Client: Which surface of 50S ribosomal protein L30e, from Candidatus Woesearchaeota, does this nanobody cover?

Target: MAKKKTIPFLQELKKLLETKKLVLGSERTIKLLKKNMLKKVILTINCDLKTLARIEKYAELSKVELQKTNYTNERLGTLCKKPFSISVIGVLE

Starting nanobody: QVQLQESGGGLVQPGGSLRLSCAASGDTDKILIVGWYRQAPGHQRELVAVKFSDVEGRYTESVKGRFTISRDNARKMVYLQMNSLKPEDTAVYYCNALAGTEEPFVYSGKSYWGQGTQVTVSS

Predicted complex (target, then binder):
């Protein structure tokens, strides 16, 4: 049985871009994560390891979901329609 | 929920080897990504190694070629083999797991941590 394949992450990301629920970049995301203002954090496969460690720490303390993607920071930037690479995205409550 | 408990730390001479173990319990079938982190006094916790399912691990530069992360799903264990140890490797080592759901291109879940095991490299 042939089914139309969808990629749920891409559909959700597009919706989040339209609703302006995204916080772009590691420092801004970590700041809001410490304040318990995020429902999840999205990470690229090539996120800097020091940044990844900081995100993992605060996400555990705040009980925040992580989405670790197989997209590169260059690809994620393109998906967010930005002219720069993005390694970390926070999703607001 | 996932619980993690580390073991195998201790005192070792420079050039020696240790194998750290991390026993996982709870919803272990949902563990997607495992890792080891370390923290020395006065320093931030840093990633040492991370492993996605059956993909080879990623390692911080200072441990490449010396450390190997592995996972035994049947025994619900994560290991860190540490060879050619240096005084700079002295730290508390933490096991980490992301447990949740896998979708195309995405691992989603919550991060879980152990309590840590001390590794001291000194002559």
């Amino acid at each position: 049985m042939a089914k139309k394949k969808t990629i749920p992450f891409l559909q959700e990301l597009k919706k989040l871009l339209e609703t302006k629920k995204l916080v772009l970049g590691s420092e801004r995301t970590i700041k809001l994560l410490k304040k318990n203002m995020l429902k999840k954090v999205i990470l690229t496969i090539n996120c800097d390891l020091k940044t990844l460690a900081r995100i993992e720490k605060y996400a555990e303390l705040s009980k925040v979901e992580l989405q670790k993607t197989n997209y590169t920071n260059e690809r994620l930037g393109t998906l967010c329609k930005k002219p720069f690479s993005i390694s970390v995205i926070g999703v607001l409550e | 929920q996932v619980q993690l408990q580390e073991s195998g730390g201790g005192l070792v001479q420079p050039g020696g080897s240790l194998r750290l173990s991390c026993a996982a319990s709870g919803d272990t079938d949902k563990i997607l990504i495992v890792g080891w982190y370390r923290q020395a006094p006065g320093h931030q916790r840093e990633l040492v190694a991370v492993k996605f399912s059956d993909v080879e691990g990623r390692y911080t530069e200072s441990v490449k070629g010396r450390f190997t992360i592995s996972r035994d799903n049947a025994r619900k264990m994560v290991y860190l083999q540490m060879n050619s140890l240096k005084p700079e490797d002295t730290a508390v080592y933490y096991c980490n797991a992301l447990a949740g759901t896998e979708e195309p291109f995405v691992y989603s879940g919550k991060s879980y941590w152990g309590q840590g095991t001390q590794v001291t490299v000194s002559s």

Consultant: It covers the target strand from Leu66 to Thr69, nearby loops, and the helical face bearing Leu49, Ala53, Glu56 and Glu60. Numbering is sequential along each chain and follows no antibody scheme. All structures and outcomes here are computed, not measured.

Client: What does Pro104Thr do in the binder's CDR3?

Consultant: The proline only grazes target Ile7. The variant is a poorer predicted binder, so the starting design remains the incumbent, the best so far. No reliable pose emerges; proline's rigidity may help shape the loop.

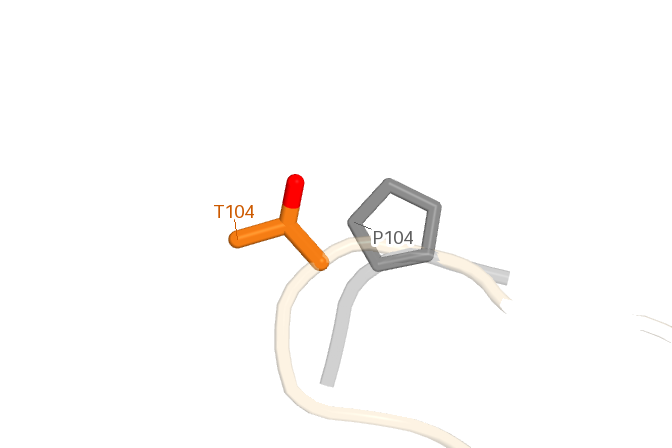
Pro104Thr is shown with the old side chain gray and the new one orange; target residues, otherwise blue, are too distant to be drawn. The close-ups each come from a single predicted structure, whose polar contacts are dashed; only those that persist from model to model count as bonds in the text.

Client: And Tyr107Asp?

Consultant: Tyr107 in CDR3 forms a backbone-to-backbone hydrogen bond with target Lys68. Predicted affinity is lower with aspartate. Its placement is uncertain, though a short, charged side chain may support the loop less well than an aromatic one.

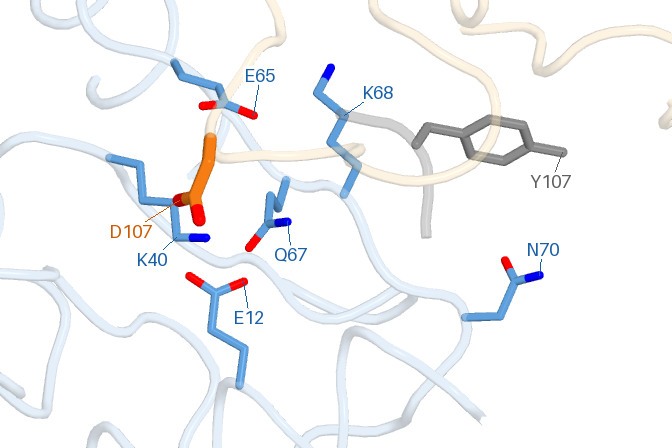
Tyr107Asp is laid onto the earlier pose, near target Gln67, Lys68 and Asn70.

Client: How does Leu98Met fare?

Consultant: Leu98, also in CDR3, rests against target Leu66 and Lys68. Methionine underperforms in silico. There is no dependable pose to inspect, but its flexible chain might fill this spot less firmly.

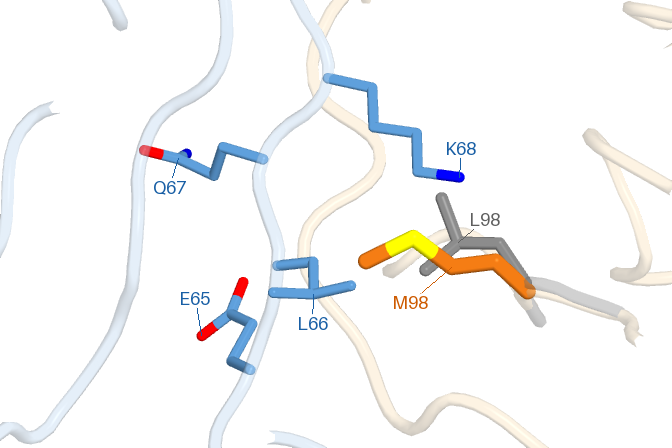
Leu98Met is superimposed on the earlier pose beside target Leu66 and Lys68.

Client: What about Phe52Trp in CDR2?

Consultant: Phe52 has no lasting contact with the target. The modelled interaction gets stronger, and this variant becomes the incumbent. Trp52 lies against target Ile45 and Lys68, probably because its larger ring spans a gap. Binder Leu47 also gains target Leu52, while binder Arg58 meets target Leu49 and hydrogen-bonds to the Cys47 backbone.

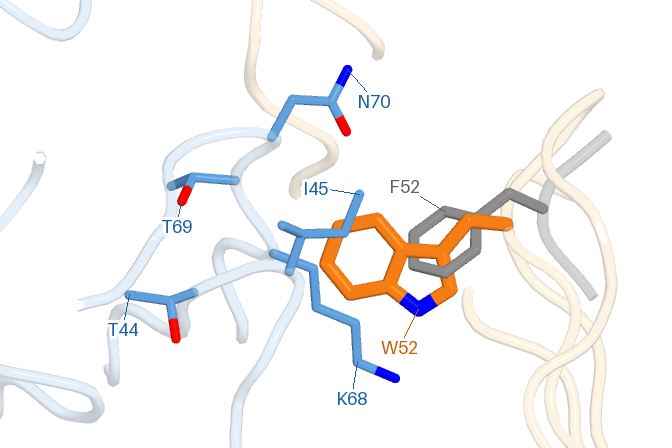
Phe52Trp appears with target Ile45, Lys68 and Thr69.

Client: What happens with Ser108Tyr?

Consultant: Ser108 in CDR3 hydrogen-bonds to target Gln67. The mutation is predicted to destabilize the complex. Tyrosine merely brushes target Phe9 and Gln67, and the lost bond seems to outweigh new packing by binder Trp52 and Tyr107.

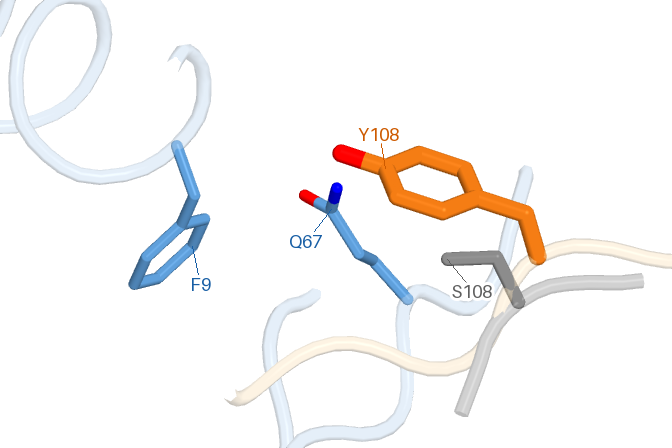
Ser108Tyr is shown near target Phe9 and Gln67, with the old binder laid onto the new pose.

Client: And Val50Thr in CDR2?

Consultant: Val50 makes glancing contact with target Leu49. The variant outperforms the incumbent in silico, so Thr50 is carried forward with Trp52. Threonine is similar in size and more polar, but it has no persistent target partner, and the contacts leave the gain unexplained.

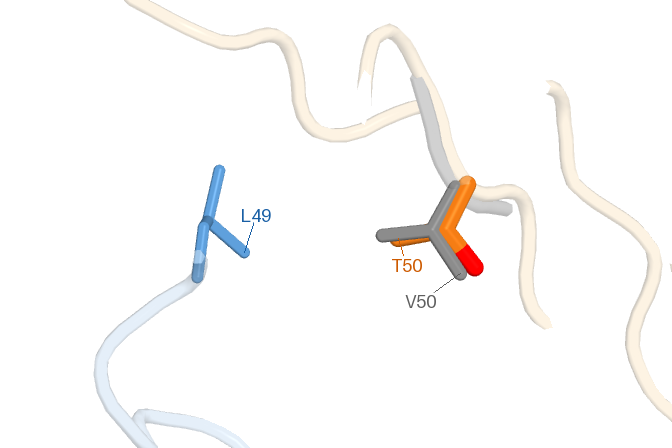
Val50Thr is drawn beside target Leu49.

Client: What does Gly109Lys do?

Consultant: Gly109 in CDR3 shares a backbone hydrogen bond with target Leu66. Predicted affinity is far lower. That bond disappears and the pose shifts: binder Tyr37, Leu98 and Phe105 lose target Ala53, Leu66 and Ile7, respectively, although binder Arg45 gains a salt bridge to target Glu60. The backbone pairing may need a geometry that only glycine adopts easily.

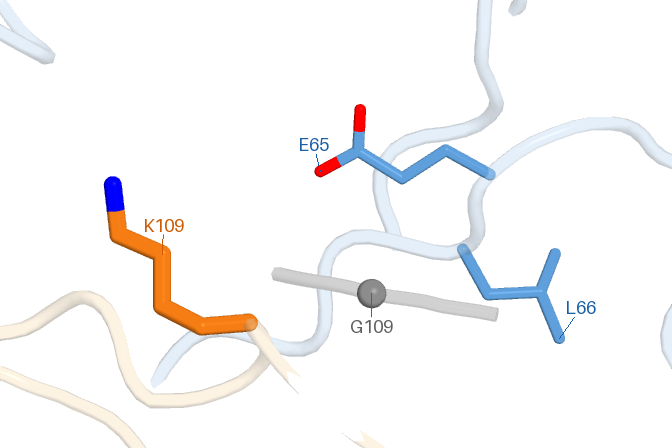
Gly109Lys appears next to target Glu65 and Leu66.

Client: What about the reversion, Trp52Phe?

Consultant: In the incumbent, Trp52 touches target Ile45, Lys68 and Thr69. The modelled interaction gets weaker, so tryptophan stays. Phenylalanine holds none of those contacts, which suggests that the ring's reach matters.

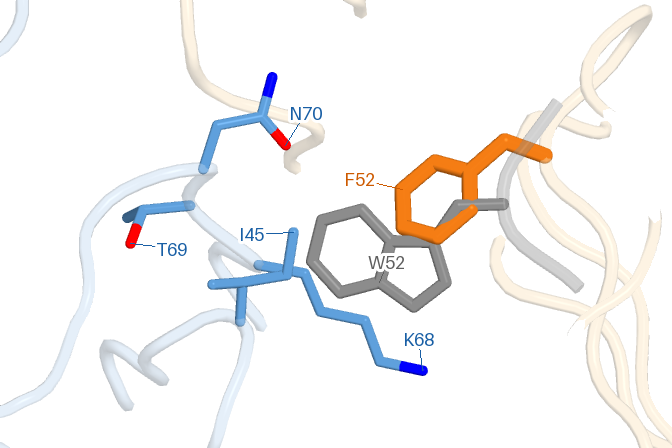
Trp52Phe is shown with target Ile45, Lys68 and Thr69.

Client: How does Val106Met compare?

Consultant: Val106 in CDR3 nestles against target Phe9, Gln67 and Thr69. This variant is a much poorer predicted binder. Methionine keeps the first two but loses Thr69, a modest change for so large an effect. Valine's branched shape may also favor the extended backbone that pairs with the target strand.

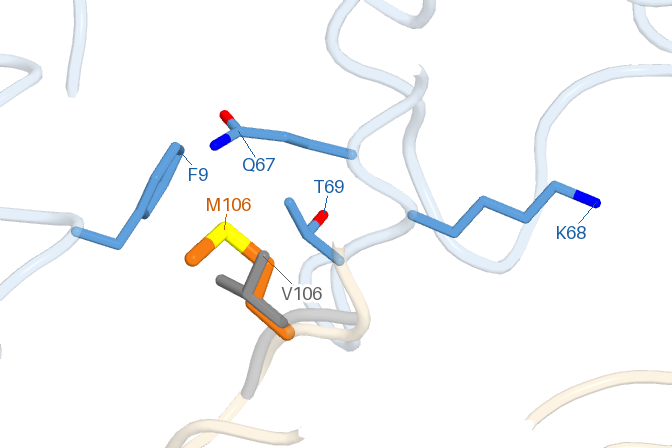
Val106Met is drawn among target Phe9, Gln67 and Thr69.

Client: And Tyr107Ser?

Consultant: The tyrosine pairs through its backbone with target Lys68. Serine underperforms in silico. It keeps that bond and adds another to the same backbone, and binder Arg45 and Arg58 gain contacts. However, packing on target Ala53, Leu66 and Ile7 is lost, so the ring may help seat the binder indirectly.

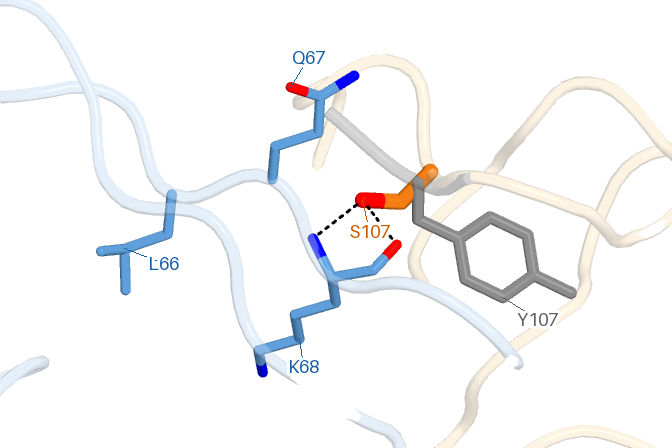
Tyr107Ser appears alongside target Leu66, Gln67 and Lys68.

Client: What about Tyr107Glu?

Consultant: The starting contact is again the backbone bond to target Lys68. Glutamate is predicted to destabilize the complex greatly. No trustworthy pose results; as with aspartate, trading the ring for a negative charge may unsettle the loop.

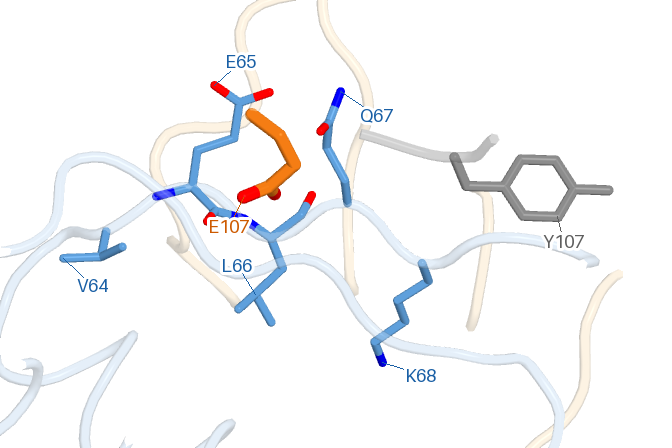
Tyr107Glu is overlaid on the earlier pose, along target Val64 to Lys68.

Client: What does Phe105Trp change?

Consultant: Phe105 in CDR3 sits against target Ile7, Asn70 and Tyr71, with a backbone bond to Asn70. Predicted affinity is lower. Tryptophan keeps all but Ile7, and binder Trp113 gains a hydrogen bond to target Glu60. The smaller ring probably fits this site better.

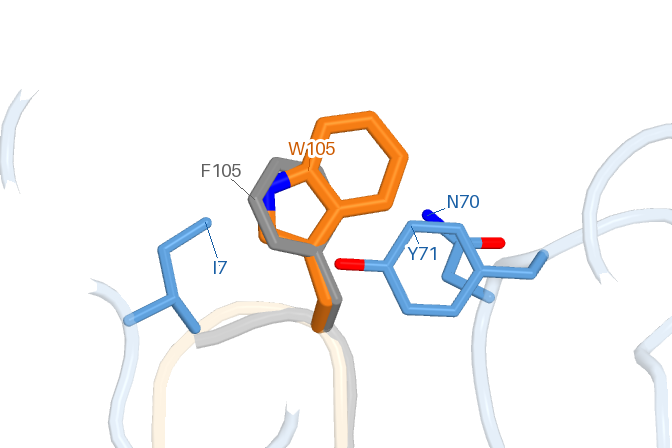
Phe105Trp is shown with target Ile7, Asn70 and Tyr71.

Client: And Gly109Ser?

Consultant: Glycine supplies the backbone bond to target Leu66. With serine, the modelled interaction gets weaker. It only skims target Glu65 and Leu66, and the pose shifts again, exchanging several contacts for others. Apparently even a small side chain disturbs the pairing.

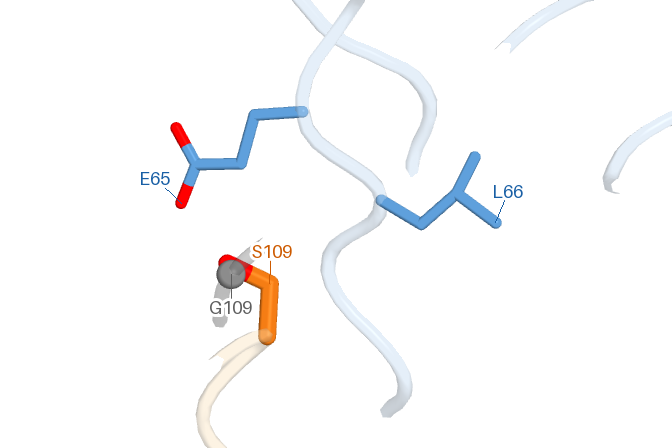
Gly109Ser is drawn near target Glu65 and Leu66.

Client: How does Leu98Phe fare?

Consultant: Leu98 contacts target Leu66 and Lys68. The variant is a far better predicted binder and becomes the incumbent. Phenylalanine has the same partners, but its broad, rigid ring may cover the leucine and the lysine's hydrocarbon stem better than leucine or methionine can. Binder Arg58 also gains target Asn46, while binder Trp113 trades packing against target Glu56 for a hydrogen bond to Glu60.

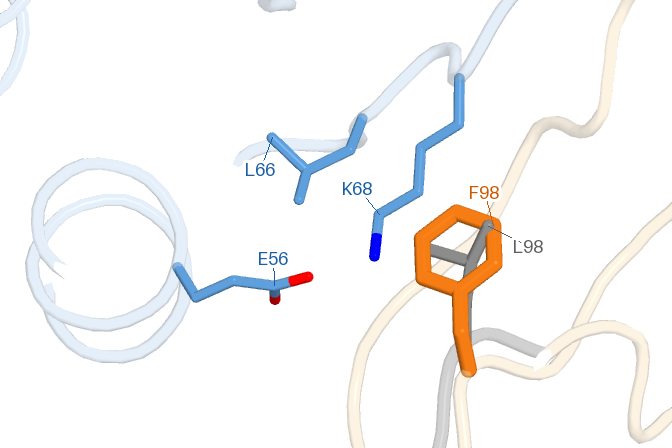
Leu98Phe appears with target Glu56, Leu66 and Lys68.

Client: What about Lys110Tyr?

Consultant: Lys110 in CDR3 has no consistent target partner. Predicted affinity is much lower with tyrosine. The ring reaches target Lys63, Val64 and Glu65, but binder Leu47 loses target Leu52, binder Trp52 loses target Lys68, and binder Arg58 loses its bond to target Ile45. The new patch seems to come at the expense of more valuable ones.

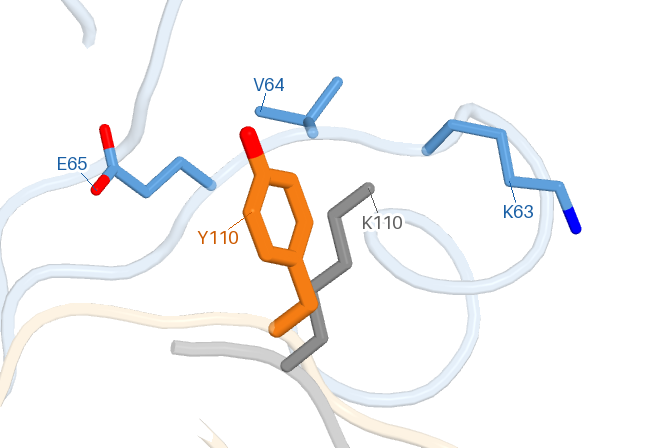
Lys110Tyr is shown beside target Lys63, Val64 and Glu65.

Client: And Tyr107Met?

Consultant: Tyr107 still bonds to target Lys68 through its backbone. Methionine underperforms the incumbent in silico. The bond survives, so the contacts do not account for the result, though it fits a role for the ring in supporting the loop.

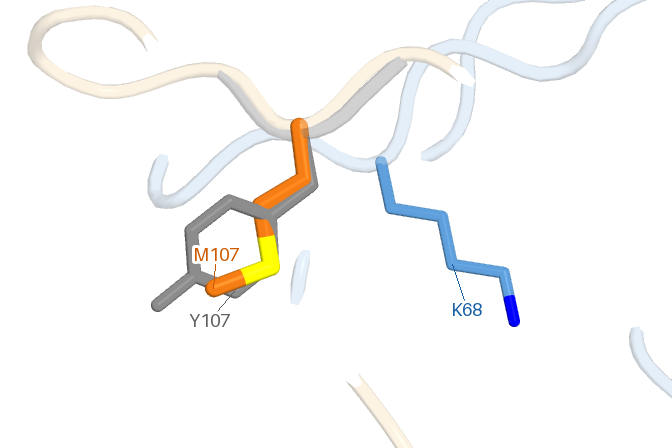
Tyr107Met is drawn with target Lys68.

Client: Which design comes out best overall?

Consultant: The one carrying Val50Thr, Phe52Trp and Leu98Phe. It is a far better predicted binder than the start, and its interface is modelled with confidence.

Final nanobody: QVQLQESGGGLVQPGGSLRLSCAASGDTDKILIVGWYRQAPGHQRELVATKWSDVEGRYTESVKGRFTISRDNARKMVYLQMNSLKPEDTAVYYCNAFAGTEEPFVYSGKSYWGQGTQVTVSS

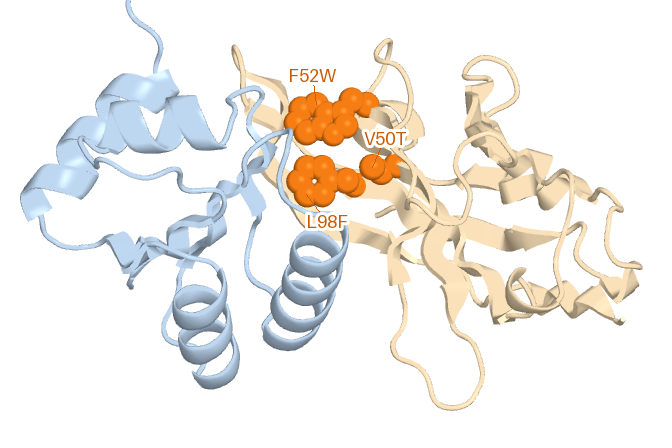
The final complex shows the target in pale blue and the binder in pale orange, with the mutated side chains as orange spheres.

Client: What does this target want from a binder?

Consultant: The predictions favor a CDR3 that runs along the target strand, with backbone bonds from binder Phe105, Tyr107 and Gly109 to target Asn70, Lys68 and Leu66. In that loop they prefer proline at 104, phenylalanine at 105, compact valine at 106, tyrosine at 107, a small hydrogen-bonding serine at 108 and glycine at 109.

They also favor aromatic packing around target Lys68, from binder Trp52 and Phe98, and threonine at binder position 50 for unclear reasons. Binder Tyr37, Leu47, Ser111 and Trp113 cover the helical face, while binder Arg58 holds the backbone of the adjoining loop.

The modelled results argue against acidic residues at binder position 107, a side chain at 109, and methionine at 98, 106 or 107. Larger rings are predicted to help at 52 and 98, but added aromatic bulk is disfavored at 105, 108 and 110, where it costs existing contacts.